# Changes to a helical minibinder against coactosin-like protein

Target, an arthropod coactosin-like protein: MSGLELERDLISIMSDLIDMSVPMTPRKCVCPTTLDSKSIKSAYEDVRSDASQTQWAVFKYQDSKISCTARGQSFDKFRAQFRPDERSFGYLRMMTGDEMSRRLKFLLITWVGCEVGVIQRAKVSIDKALVKSVITNFALELQVESLDEVDLDLFQQKLMQCGGAYYGTGEKGI

Starting binder, 77 residues: QERRRRRQIRRLERLMPMLMEEYFKFRDQLEQYIRENEEEGDEFFQQLRQFQEAVLEEIRRLFERVERFIRKAERQQ

The site was largely helical and hydrophobic. The binder's two helices lay along target Leu6, Leu10, Ile13, Met14 and Leu17, passing the acidic Glu7 and continuing to Met24, Pro26 and Val30. The second binder helix also covered the target helix spanning Val118 to Ile126.

All structures and all shifts in binding were computed, and none was checked by experiment. Each trial began from the current lead, the best design up to that point.

## Trial 1: R61K and F69Y

On the binder's second helix, Arg61 had no stable target contact, while Phe69 rested on target Gly3 and Leu6. Predicted affinity was essentially unchanged, and the starting design remained the current lead. Lys61 grazed target Glu145, and Tyr69 kept both of phenylalanine's partners, suggesting that the hydroxyl added little.

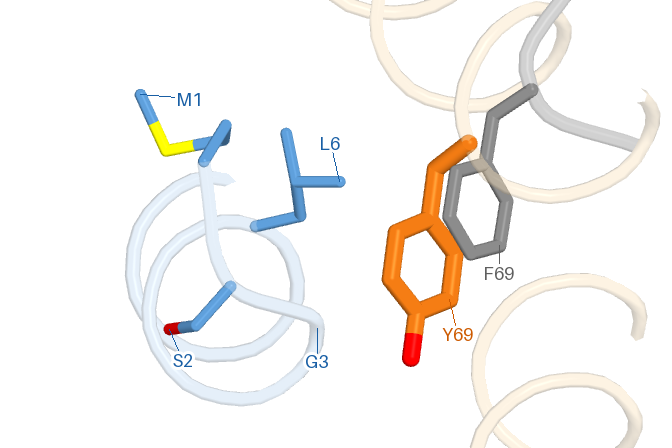
F69Y near target Gly3 and Leu6, with the old side chain in gray, the new one in orange and target residues in blue. These views use one predicted model apiece and draw its polar contacts as dashes; the text follows the consensus of the predictions, so the two can differ.

## Trial 2: Q8R, Q47Y, Q50M and V66T

Binder Gln8, on the first helix, touched target Gly3. On the second, Gln47 brushed target Ile126, Gln50 lay against it, and Val66 met target Leu6. Predicted affinity increased, and all four changes were carried forward.

Tyr47 now covered target Val30, Pro32 and Ile126. Binder Arg8 and Met50 kept their predecessors' partners, while Thr66 only skimmed target Leu6 and Leu10. Better burial of the nonpolar patch around target Ile126 was a plausible cause, though no change was tested alone.

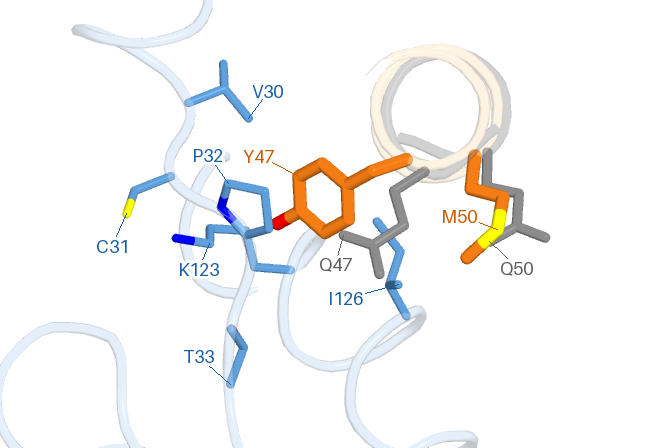
Q47Y and Q50M beside target Val30, Pro32, Lys123 and Ile126.

## Trial 3: R8F and T66P

Binder Arg8 sat against target Gly3, and Thr66 lightly touched target Leu6 and Leu10. The result was a large predicted loss, and neither change was kept. Phe8 reached target Gly3 and Leu6, but Pro66 made no lasting contact, and binder Leu12 and Leu15 lost some packing. Proline lacks the backbone amide hydrogen that a helix needs and may have distorted the second helix.

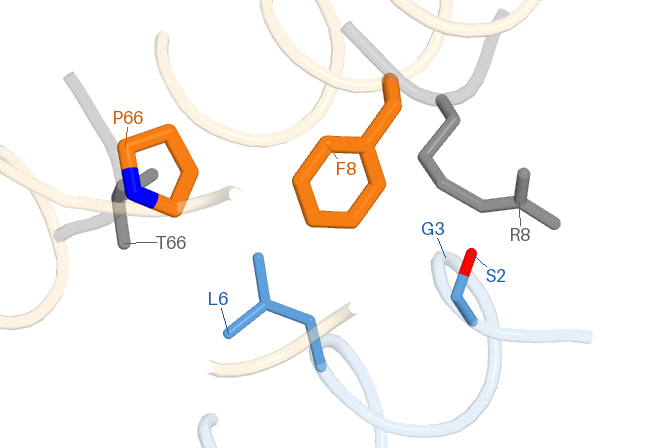
R8F and T66P near target Ser2, Gly3 and Leu6, with the old binder superimposed on the new pose.

## Trial 4: L12M and F51W

Binder Leu12 touched target Leu6 and Glu7, while Phe51 sat among target Met20, Val30, Ile119, Ala122 and Lys123. Predicted affinity stayed about level, so the current lead stood. Met12 added target Leu10, whereas Trp51 lost target Ala122 and Lys123. The effects may have cancelled, or both may have been small.

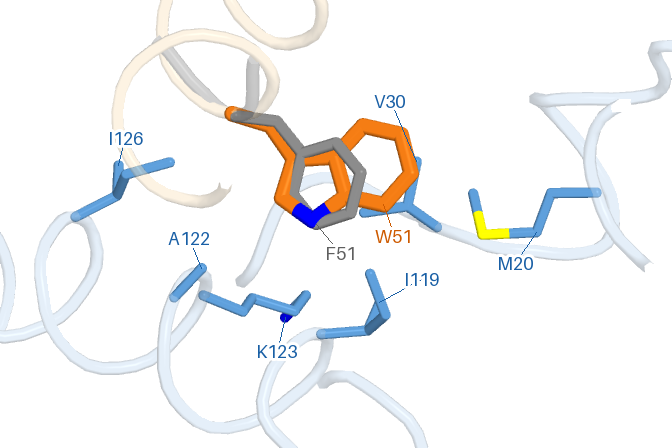
F51W among target Met20, Val30, Ile119 and Ala122.

## Trial 5: L12H and A54L

Binder Leu12 lay against target Leu6 and Glu7, and Ala54 against target Ala122 and Ile126. Predicted affinity decreased sharply, and the pair was dropped. The binder could not be placed reliably, so no contacts could explain the result. A polar histidine may have suited the hydrophobic surface poorly, or leucine may have overfilled alanine's space.

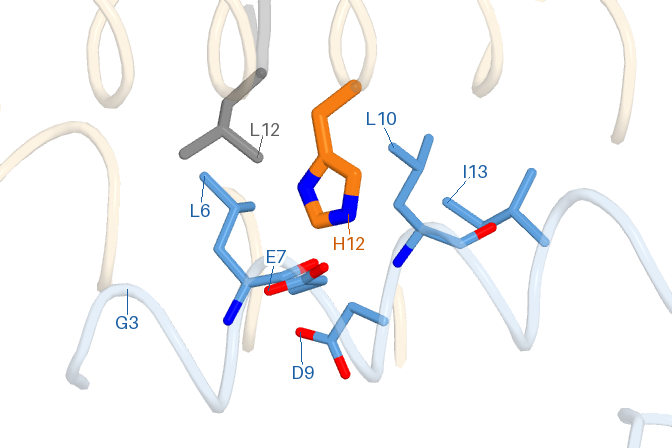
L12H near target Leu6, Glu7 and Leu10.

## Trial 6: L19A and K25Q

In the binder's first helix, Leu19 contacted target Ile13 and Met14, and Lys25 just reached target Ser21. A predicted gain made this design the current lead. Ala19 retained only target Met14, and Gln25 had no consistent partner. Elsewhere, binder Phe26 gained target Met24, and binder Arg65 formed a salt bridge with target Glu145. The smaller residue at 19 may have let the helices settle better, although K25Q could also have contributed.

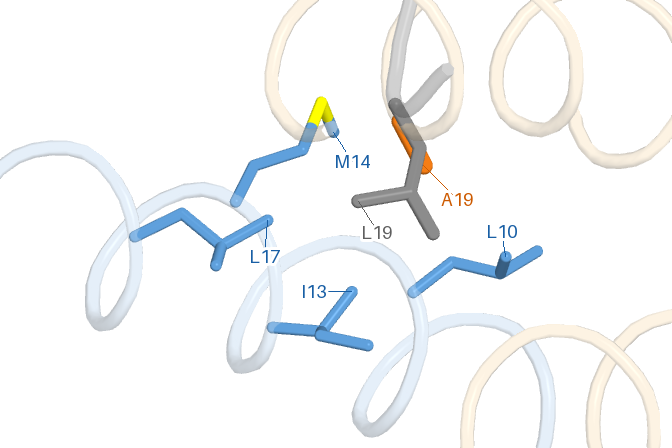
L19A facing target Leu10, Ile13, Met14 and Leu17.

## Trial 7: A19V and F44H

Binder Ala19 touched target Met14, and Phe44, early in the second helix, covered target Pro26, Arg27 and Pro32. Predicted affinity decreased, and both changes were set aside. Val19 added target Leu10 and Ile13, but His44 held only target Pro32, and binder Asp42 lost its salt bridge to target Arg27. Crowding at 19 or poorer packing at 44 could have been responsible.

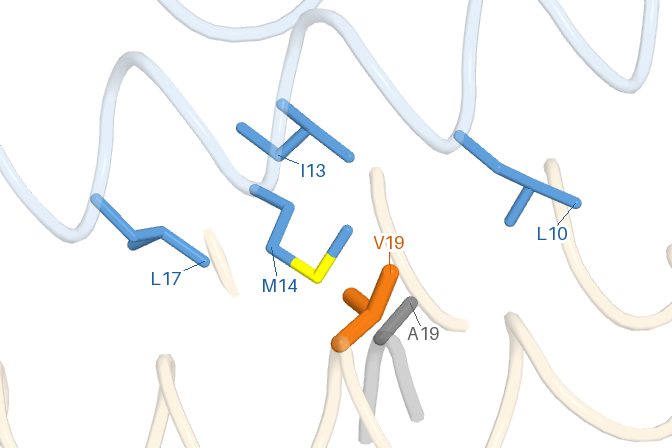
A19V facing target Leu10, Ile13, Met14 and Leu17.

## Trial 8: R11Q and F45V

Binder Arg11 formed a salt bridge with target Glu7, while Phe45 made marginal contact with target Arg27. The pair brought a large predicted loss and was discarded. Gln11 still touched target Glu7 but could not pair with its charge, and Val45 had no stable contact. The bridge from binder Asp42 to target Arg27 also disappeared, so weaker charge pairing was a likely contributor.

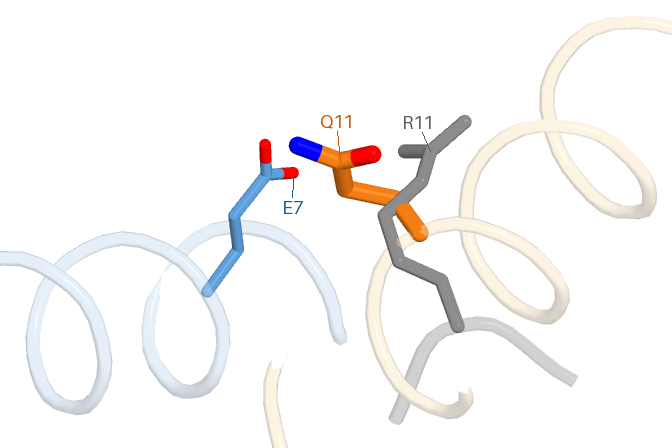
R11Q beside target Glu7.

## Trial 9: A19V and T66V

Binder Ala19 rested on target Met14, and Thr66 grazed target Leu6 and Leu10. Predicted affinity decreased, leaving the current lead in place. Val19 again added target Leu10 and Ile13, and Val66 packed more fully, but binder Arg65 lost its bridge to target Glu145. Extra bulk may have shifted the binder at the expense of other contacts. Both A19V trials fitted that idea, though neither isolated it.

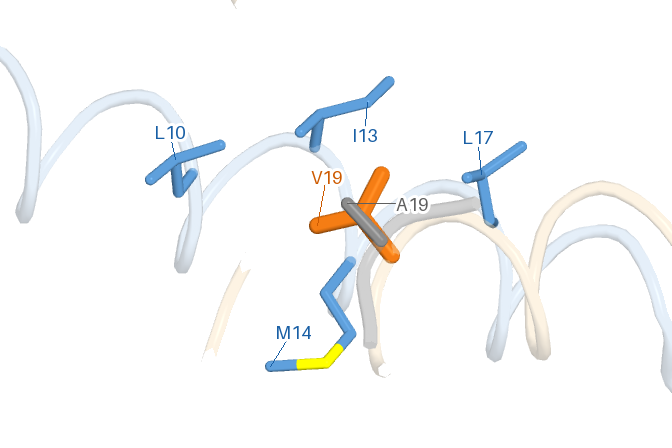
A19V with target Leu10, Ile13, Met14 and Leu17 around it.

## Trial 10: R11K and L30I

Binder Arg11 paired with target Glu7, and Leu30, farther along the first helix, lay on target Met24 and Pro26. A steep predicted loss followed, and neither change was adopted. Lys11 preserved the salt bridge, but Ile30 lost steady contact, and binder Phe26 came off target Met24. Isoleucine branches close to the backbone and may have fitted poorly here, though lysine may also have been an imperfect substitute for arginine.

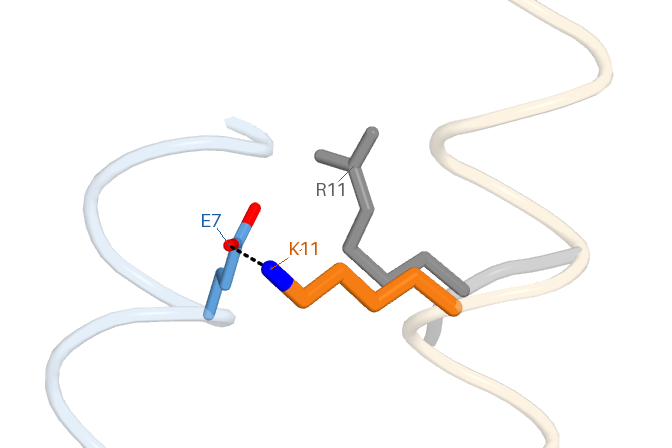
R11K beside target Glu7.

## Trial 11: Q29A and F51L

Binder Gln29 skimmed target Ser21 and Met24, while Phe51 contacted target Met20, Val30, Ile119 and Lys123. Predicted affinity increased, and both changes entered the current lead. Ala29 remained peripheral, and Leu51 settled against target Val30, Ala122 and Ile126. Binder Phe44 gained target Val30, and binder Tyr47 gained target Lys123. Leucine may have allowed its neighbours a closer fit, while alanine may have steadied the first helix.

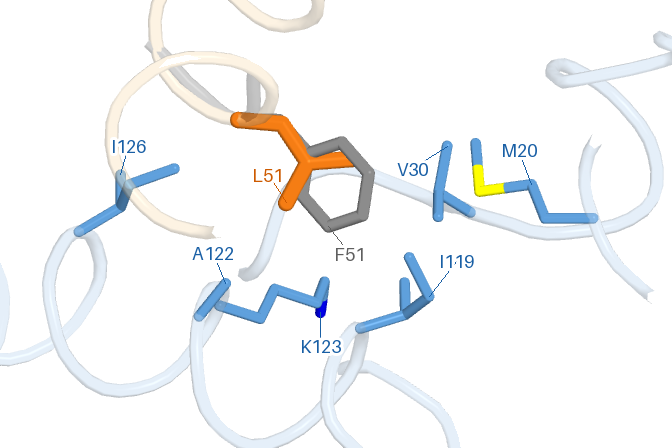
F51L among target Met20, Val30, Ile119, Ala122 and Ile126.

## Trial 12: A19M and Y33L

Binder Ala19 touched target Met14, and Tyr33 covered target Met24 and Pro26. The predicted loss was large, so the pair was not retained. Met19 reached target Leu10, Ile13 and Met14, while Leu33 touched target Arg27 instead of tyrosine's partners. Binder Met16, Met18 and Phe26 all lost contacts, suggesting that added bulk at 19, removal of the ring at 33, or both had displaced the first helix.

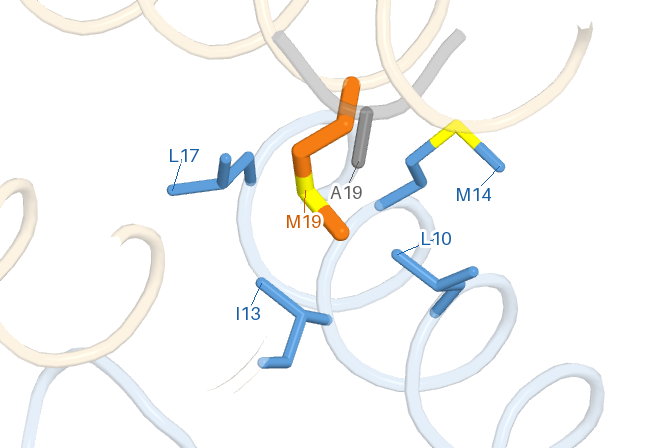
A19M facing target Leu10, Ile13, Met14 and Leu17.

## Trial 13: R8K and F44W

Binder Arg8 by now touched target Gly3 and Leu4 and formed a salt bridge with Glu7. Binder Phe44 lay against target Pro26, Arg27, Val30 and Pro32. Predicted affinity decreased greatly, and the current lead stood. Lys8 held no steady contact despite its positive charge, and Trp44 lost target Val30. Arginine's reach, phenylalanine's size or both probably mattered.

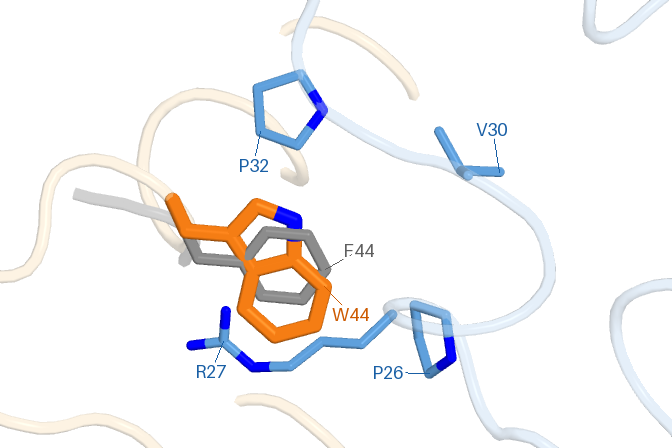
F44W beside target Pro26, Arg27, Val30 and Pro32.

## Trial 14: L15A, F63H, R65E and F69W

Binder Leu15 contacted target Glu7, Leu10 and Ile11, Phe63 met target Leu10, and Phe69 covered target Gly3 and Leu6. Binder Arg65 paired with target Glu145 while lying near the like-charged target Arg121. Together the changes gave a large predicted loss, and none was kept.

Ala15 retained only target Leu10, His63 had no stable partner, and Glu65 merely brushed target Met1 and Leu6. Binder Trp69 kept the old ring's contacts. Lost hydrophobic packing and the broken salt bridge probably outweighed any relief from charge repulsion.

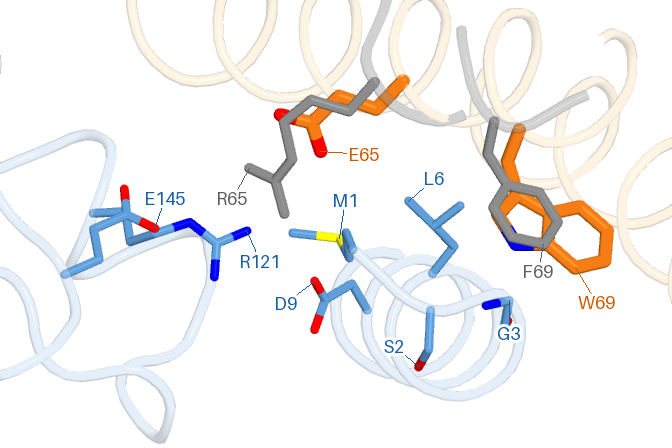
F69W and R65E near target Gly3, Leu6, Arg121 and Glu145.

## Trial 15: F26Y and F44M

Binder Phe26 nestled among target Leu17, Met20, Met24 and Ile119, and Phe44 spanned target Pro26, Arg27, Val30 and Pro32. Predicted affinity decreased steeply, and both changes were dropped. Tyr26 kept only target Leu17 and Met20, and Met44 only the target prolines. A hydroxyl may have been costly in the nonpolar pocket, and flexible methionine may have replaced a flat ring poorly.

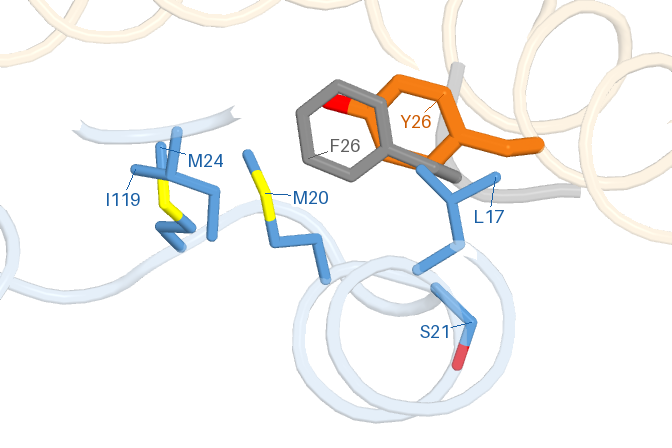
F26Y among target Leu17, Met20, Met24 and Ile119.

## Trial 16: R11P and V55A

Binder Arg11 bridged to target Glu7, and Val55 rested on target Ala122. A large predicted loss left the current lead unchanged. Pro11 touched target Glu7 without a salt bridge, and binder Arg8 lost its own bridge and packing. Ala55 only grazed target Val118, Ile119 and Ala122. Proline probably disturbed the first helix, and alanine may have left a gap beneath the second.

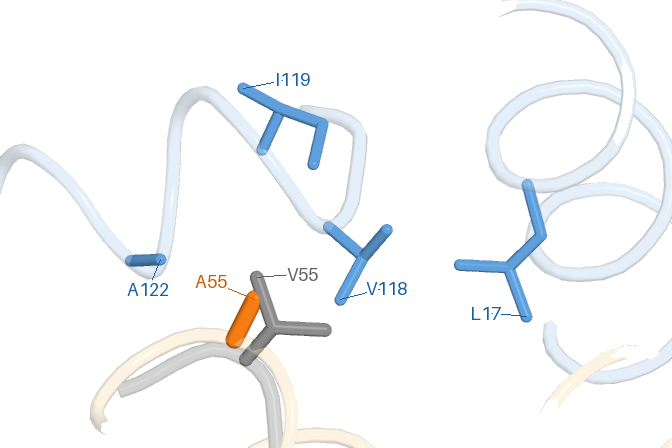
V55A near target Leu17, Val118, Ile119 and Ala122.

## Trial 17: L15Y and L48E

Binder Leu15 lay on target Glu7, Leu10 and Ile11, and Leu48 on target Pro26. Predicted affinity decreased by a wide margin, and the pair was discarded. Tyr15 extended to target Met14, which binder Ala19 no longer touched, and Glu48 met target Met24 instead of Pro26. The ring may have crowded its neighbours, while the carboxylate probably suited its nonpolar surroundings poorly.

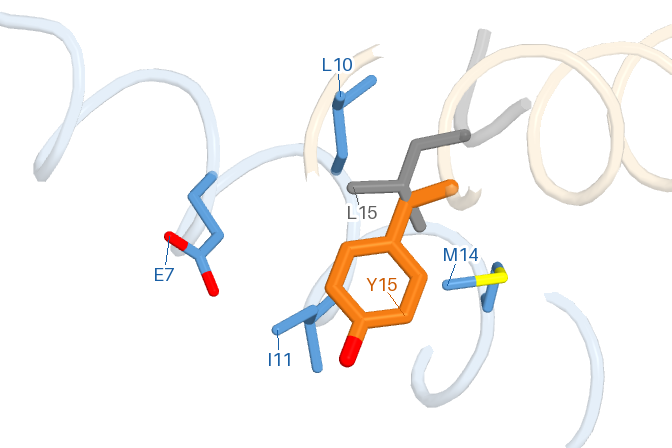
L15Y beside target Glu7, Leu10, Ile11 and Met14.

## The resulting design

The best design came from trial 11 and carried Q8R, L19A, K25Q, Q29A, Q47Y, Q50M, F51L and V66T. It showed a large predicted gain over the start, and its interface was modelled with confidence.

Final binder: QERRRRRRIRRLERLMPMAMEEYFQFRDALEQYIRENEEEGDEFFQYLRMLQEAVLEEIRRLFERTERFIRKAERQQ

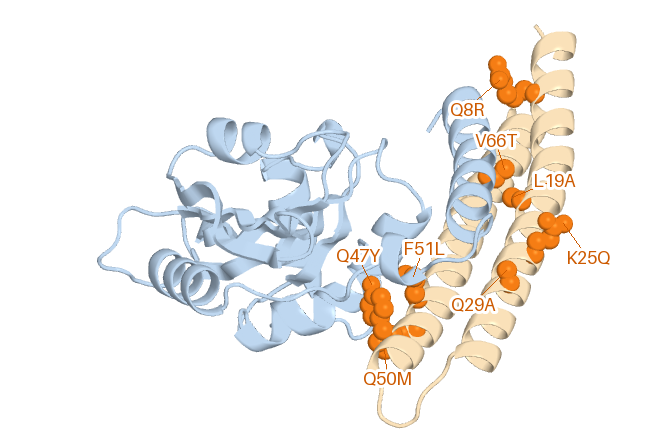
The whole final complex, with the target in pale blue, the binder in pale orange and side chains that differ from the start as orange spheres.

## What this target wants from a binder

The predictions favored a hydrophobic face with closely matched side-chain sizes. Because changes always came in groups, each positional preference is an inference.

Binder Leu12, Leu15 and Phe63 covered the target's first helix, with Phe26, Leu30 and Tyr33 continuing toward target Met24. Binder Phe44, Tyr47 and Leu48 covered the patch from target Pro26 to Pro32, while binder Met50, Leu51, Ala54 and Val55 lined the helix bearing target Ala122 and Ile126. Smaller residues sometimes fared better: designs with alanine at binder position 19 were favored over those with leucine, valine or methionine, and leucine at 51 accompanied a predicted gain.

Around this face, the favored design paired binder Arg8 and Arg11 with target Glu7, binder Arg65 with target Glu145, and binder Asp42 and Glu58 with target Arg27 and Arg121, respectively.

The predictions argued against proline in either binder helix, extra bulk at 15, 19 or 54, and more polar side chains at 12, 26, 48 or 63. Every replacement of binder Arg8, Arg11 or Phe44, even a conservative one, was part of a predicted loss.